The target was a PRC-barrel domain-containing protein from Natronoarchaeum.

Target sequence: MSSLSDAVGSIVVDAAGDRVGVVTDSDGDRLFVRPEPGALDAVASKFGWMEARRDAYPLAPEHVATAGGGTVRLRE

Starting nanobody, numbered sequentially: EVQLVESGGGLVQAGGSLRLSCVASGITIGDDALAWYRQPPGNERDWVATIFSGIEVLADSVKGRFTVSRDNAKNTLYLQMNSLEPEDTATYYCWDHDSDIWGQGTLVTVSS

Predicted starting complex, target first:
């Protein structure tokens, strides 16, 4: 399996391929994403990102469709 | 057609500083997601830094020593490397996420 550390620094795209944020950290179980400000409303309800003004939002692996090559693509 | 050309690599003593440049053509880099990677001799390519939409993220191994920035007037991505150590020896590549284009790389060698 590809290392979760390989995902830190990756661009996060939604299922349609639109850029929504950057992976800023990993704790071994999850990735942490800083959303682009314009994308926050579009993705927040989908992943339970309800807290305002956070620099990092958790992303569980089950929400990841693919990861690699500098890109993390989210599931539908 | 998108091209990325890195420059600024060379031989530097430990503790020294070096600034890498990545000049882009065929795109305006102000909106693009851009990154620096490095490949140490005999090892896999490692992520170093990403800049996207006002977000700058650096690998833990270089935080406090490196910074990433861009100059939109010159269409150029920079990596400022300070307090260099021998383990920073690598070929450094810039990468444009949107086009999936890599530069040719610029070699940095840090001597002790």
């Amino acid at each position: 399996m590809s290392s979760l550390s390989d995902a830190v620094g990756s661009i996060v795209v939604d299922a349609a391929g639109d850029r929504v944020g950057v992976v800023t950290d990993s704790d071994g179980d999850r990735l942490f994403v800083r959303p682009e400000p314009g994308a926050l409303d579009a993705v927040a309800s989908k992943f339970g990102w309800m807290e305002a003004r956070r620099d990092a939002y958790p992303l569980a692996p089950e929400h990841v469709a693919t990861a690699g090559g500098g890109t993390v693509r989210l599931r539908e | 057609e998108v091209q990325l050309v890195e420059s600024g690599g060379g031989l530097v003593q430990a503790g020294g500083s070096l600034r890498l440049s990545c000049v882009a053509s065929g795109i305006t880099i102000g909106d693009d997601a851009l990154a620096w990677y490095r490949q140490p001799p005999g090892n896999e390519r490692d992520w170093v830094a990403t800049i996207f939409s006002g977000i700058e993220v650096l690998a833990d191994s270089v935080k406090g020593r490196f910074t990433v920035s861009r100059d939109n007037a010159k269409n150029t991505l920079y990596l400022q490397m300070n307090s260099l150590e021998p383990e920073d020896t690598a070929t450094y590549y810039c990468w444009d996420h949107d086009s999936d284009i890599w530069g040719q790389g610029t070699l940095v060698t840090v001597s002790s």

All structures and binding effects here were computed and would need experiments to confirm them.

## Design 1: position 99

S to T at position 99 was expected to leave binding as it was. Neither side chain at this CDR3 site held a steady target contact. Elsewhere, binder T50 lost its hydrogen bond to the backbone of target G9 at no apparent net cost. The starting design remained the current lead.

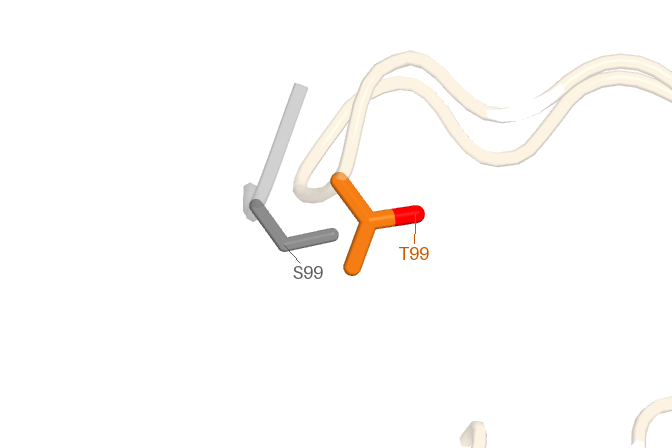
S to T at position 99, with no target residue near enough to draw; close-ups show old side chains gray, new ones orange and target residues blue. Only one of the repeated predictions is pictured each time, with dashes for its possible hydrogen bonds; a bond that most other predictions lack is treated as absent in the text.

## Design 2: position 50

The variant with T to L at position 50 performed worse in prediction than the current lead. In CDR2, T50 had rested against target G9 and hydrogen-bonded to its backbone. Leucine, larger and without a hydroxyl, met target I11 and V22 instead, which apparently did not compensate.

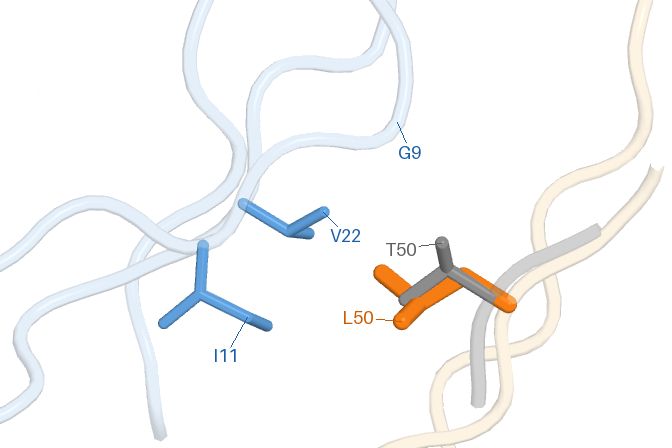
T to L at position 50, with target G9, I11 and V22.

## Design 3: position 57

With V to N at position 57, the nanobody seemed to bind less strongly in the model. This CDR2 residue left target T24 for V22 and R34, hydrogen-bonding to the latter. The pose shifted, and binder F52 and I55 both lost target V22, possibly outweighing the new bond.

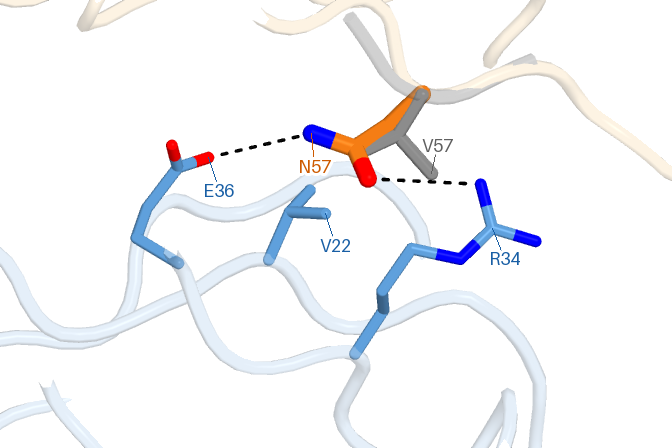
V to N at position 57, with the old binder laid onto the new pose beside target V22, R34 and E36.

## Design 4: positions 53 and 98

S to N at position 53 and D to R at position 98 were together predicted to leave binding about the same. In CDR2, N53 kept serine's hydrogen bond to target E36. In CDR3, R98 replaced a salt bridge to target R19 with two neighbouring positive charges. The contacts did not explain why this was tolerated, and neither mutation was kept.

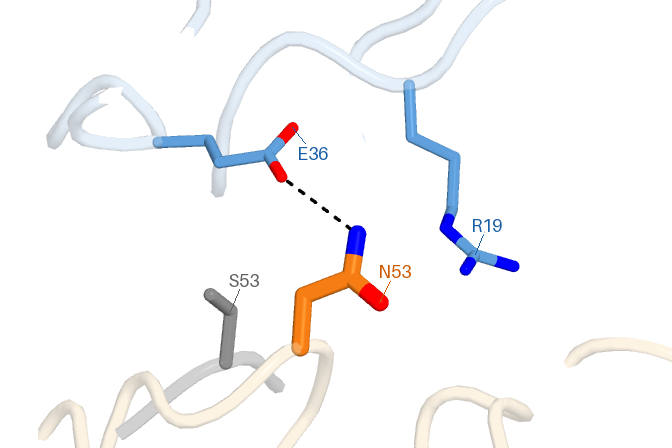
S to N at position 53, with target R19 and E36.

## Design 5: position 57

The variant with V to L at position 57 was computed to be on par with the current lead, which stayed. Leucine retained target T24 and reached V22, while binder I55 lost V22. Unlike asparagine, it preserved a nonpolar contact with T24, which may explain the tolerance.

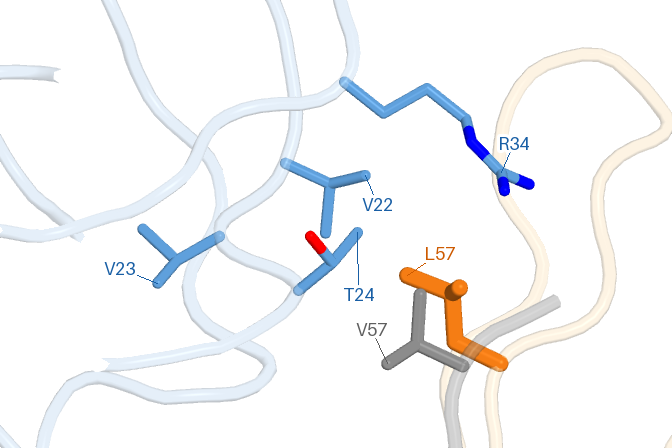
V to L at position 57, with target V22, V23, T24 and R34.

## Design 6: position 50

T to N at position 50 appeared to give weaker predicted binding. Asparagine kept both the packing and the backbone hydrogen bond at target G9, so contacts did not account for the drop. Given the leucine result, threonine's compact, branched shape may have mattered.

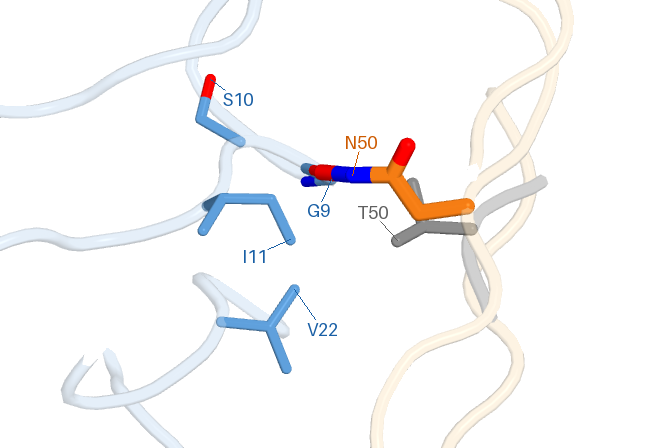
T to N at position 50, with target G9, S10, I11 and V22.

## Design 7: positions 31 and 32

D to E at both positions 31 and 32 was expected to improve binding. In CDR1, residue 31 kept its backbone hydrogen bond to target R19, and residue 32 still only grazed it. Longer acidic side chains might suit that positive residue, but no new contact showed this. The pair became part of the current lead.

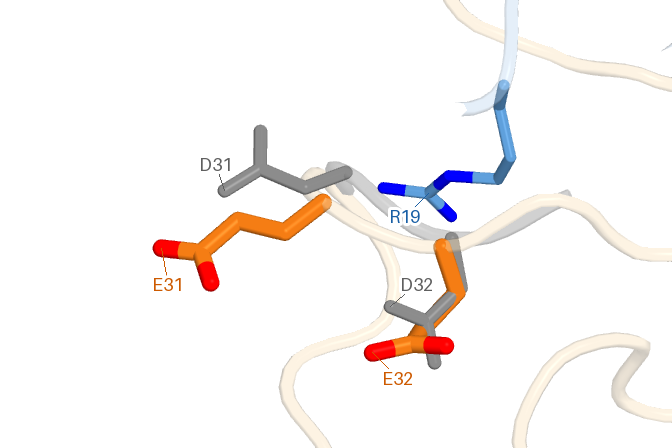
D to E at positions 31 and 32, with target R19.

## Design 8: position 97

The variant with H to S at position 97 performed far worse in prediction. In CDR3, H97 had lain against target I11 and T71 and hydrogen-bonded to T71. Serine, probably too short to span them, gave no reliable pose.

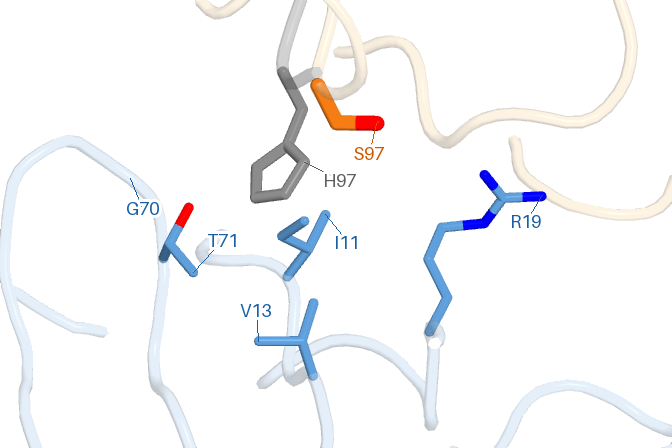
H to S at position 97, with target I11, V13, R19, G70 and T71.

## Design 9: position 97

With H to R at position 97, modelled binding looked far weaker, and again the nanobody could not be placed with confidence. Since a long, charged residue fared as poorly as a small one, target I11 and T71 probably favored histidine's compact, hydrogen-bonding ring.

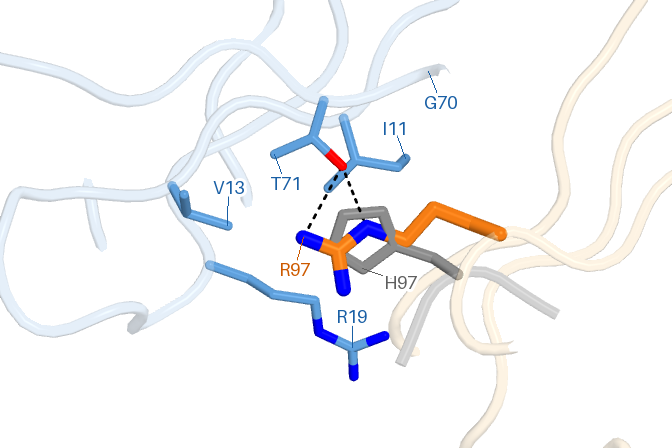
H to R at position 97, with target I11, V13, R19, G70 and T71.

## Design 10: position 53

S to R at position 53 was predicted to weaken binding. In the current lead, S53 only brushed target E36 and P37. Arginine formed a salt bridge with E36 but also approached target R19, where repulsion may have outweighed the gain.

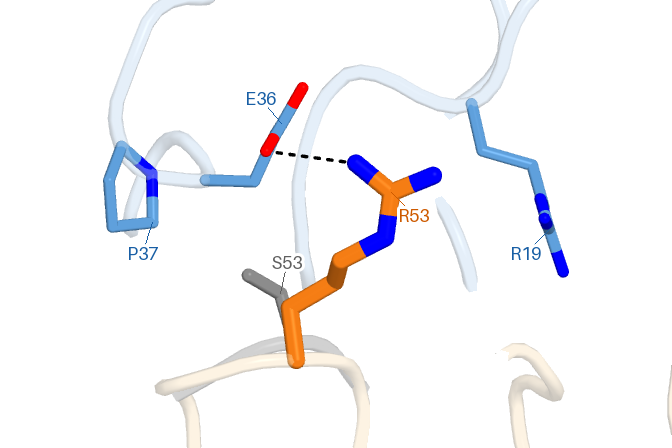
S to R at position 53, with target R19, E36 and P37.

## Design 11: positions 53 and 55

The variant combining S to N at position 53 with I to D at position 55 did worse in prediction. N53 hydrogen-bonded to target E36. In CDR2, D55 gave up isoleucine's packing against target V22 and R34 and brought a negative charge near E36. That was a plausible cause, although it was not isolated and several other contacts rearranged.

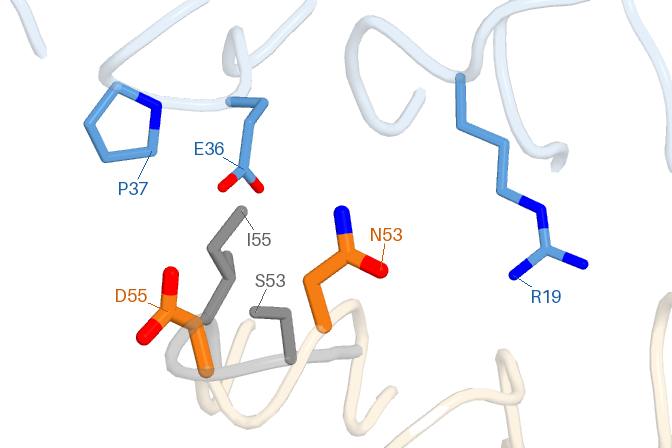
I to D at position 55 and S to N at position 53, with the old binder laid onto the new pose beside target R19, E36 and P37.

## Design 12: positions 32 and 52

With E to H at position 32 and F to L at position 52, the nanobody seemed to bind more strongly in the model. Residue 32 remained marginal to target R19. L52 kept target R19, G21 and E36 but lost I11 and V22. A smaller side chain may have sat more easily over G21, though neither mutation could be credited alone. Both entered the current lead.

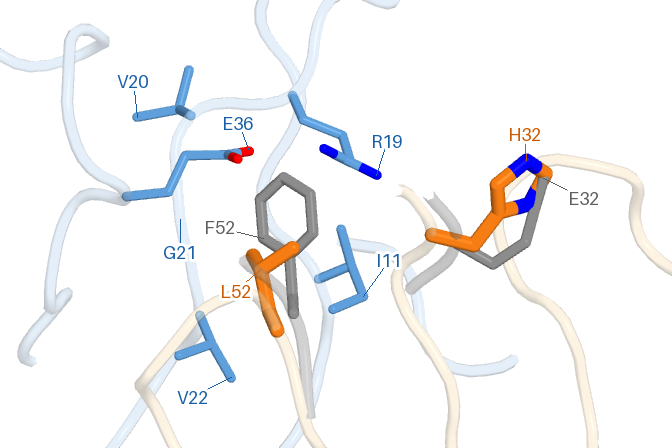
F to L at position 52 and E to H at position 32, with target I11, R19, V20, G21, V22 and E36.

## Design 13: position 33

A to K at position 33 was expected to weaken binding sharply. This CDR1 alanine had sat against target I11, and lysine yielded no trustworthy pose. The nonpolar spot probably had little room for a long, charged side chain.

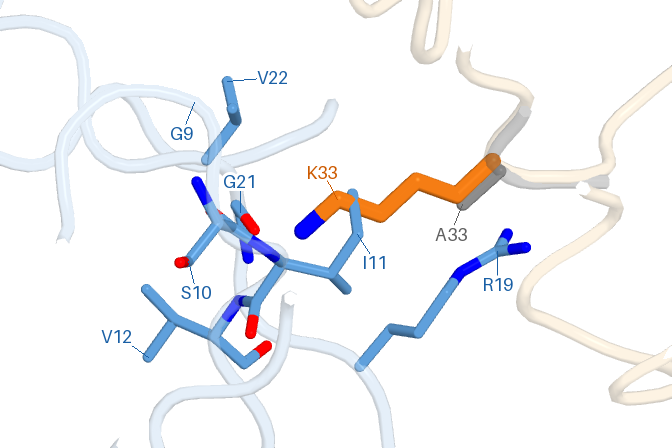
A to K at position 33, laid onto the earlier design's pose, with target G9, S10, I11, V12, R19, G21 and V22.

## Design 14: positions 52 and 55

The variant with L to F at position 52 and I to V at position 55 was computed to perform far worse than the current lead. F52 regained target I11 and V22, but the shorter V55 left V22 and R34 for E36. Binder T50 also lost its hydrogen bond to target G9. Either mutation, or both, could have been responsible.

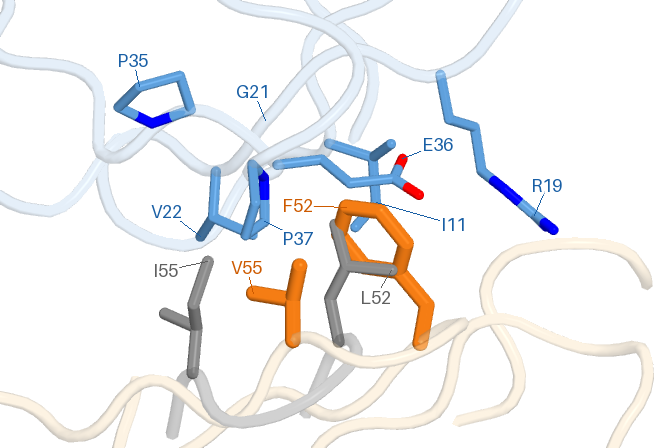
L to F at position 52 and I to V at position 55, with target I11, R19, G21, V22, P35, E36 and P37.

## Design 15: positions 33 and 98

A to E at position 33 with D to E at position 98 appeared to give far weaker predicted binding. No dependable pose emerged. Crowding target I11 with a charged residue would fit the lysine result, but lengthening the acid that paired with target R19 may also have contributed.

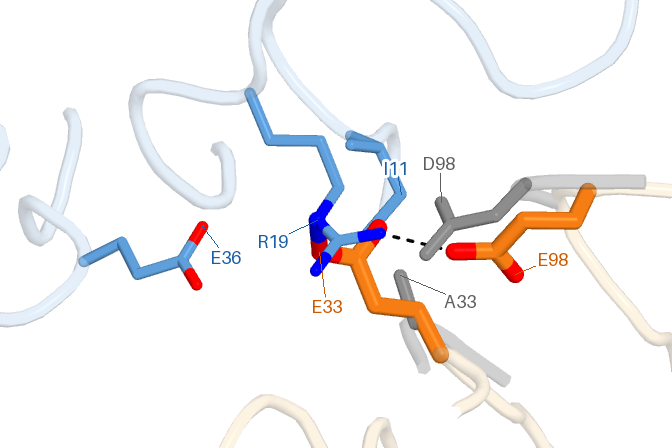
A to E at position 33 and D to E at position 98, with target I11, R19 and E36.

## Design 16: position 98

D to F at position 98 was expected to weaken binding greatly. Aspartate's packing and salt bridge with target R19 disappeared, and phenylalanine found no lasting contact. The lost bridge was an incomplete explanation, since R98 had been tolerated alongside N53 in an earlier background. An exposed hydrophobic ring may have added a cost.

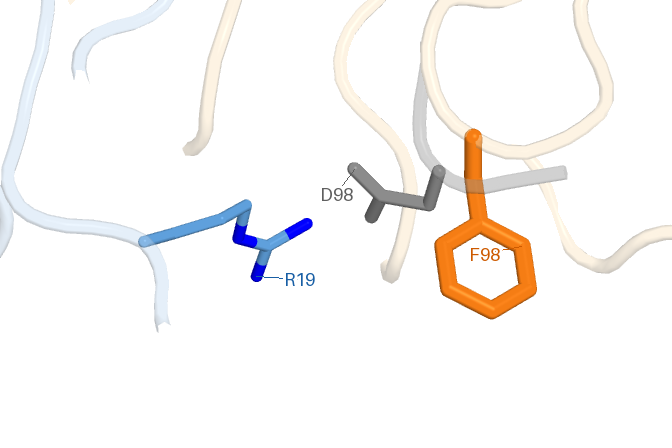
D to F at position 98, with target R19.

## Design 17: position 53

The variant with S to Y at position 53 performed better in prediction and became the current lead. Where serine had hardly reached target E36 and P37, tyrosine lay against both. Its ring likely suited the proline without placing a positive charge near target R19. Binder L52 also gained target V22, while binder V57 lost it.

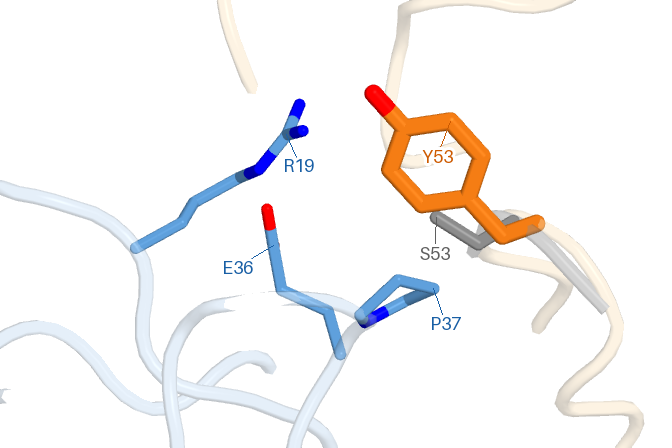
S to Y at position 53, with target R19, E36 and P37.

## What the predictions favored

Design 17 was the best overall, with a confidently modelled interface and far better predicted binding than the start. It carried D to E at position 31, D to H at position 32, F to L at position 52 and S to Y at position 53.

Final sequence: EVQLVESGGGLVQAGGSLRLSCVASGITIGEHALAWYRQPPGNERDWVATILYGIEVLADSVKGRFTVSRDNAKNTLYLQMNSLEPEDTATYYCWDHDSDIWGQGTLVTVSS

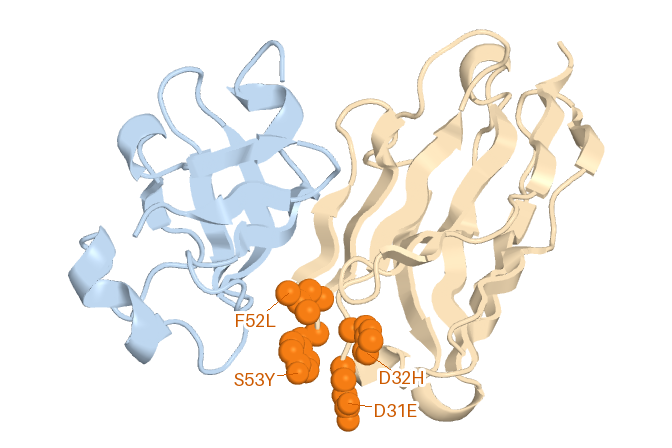
The final complex, with the target pale blue, the binder pale orange and side chains that differ from the start as orange spheres.

The predictions favored small alanine at binder position 33 against target I11, and histidine at 97 between target I11 and T71. Target R19 was met by the backbone of binder E31 and by D98, the safest residue seen at its position. Binder W47 and W95 covered target V8/G9 and G70 respectively, but were never varied.

In CDR2, the models preferred threonine at 50 against target G9 and tyrosine at 53 over target E36 and P37. Aliphatic side chains suited the rest: valine or leucine at 57 on target T24 and, on evidence from paired mutations only, leucine at 52 over target G21 and isoleucine at 55 on target V22 and R34.

The predictions argued against long, charged residues at binder position 33, replacing H97, leucine or asparagine at 50, arginine at 53, asparagine at 57 and phenylalanine at 98. Shortening I55 or making it acidic was also suspect. An added hydrogen bond or salt bridge was not in itself enough to improve predicted binding.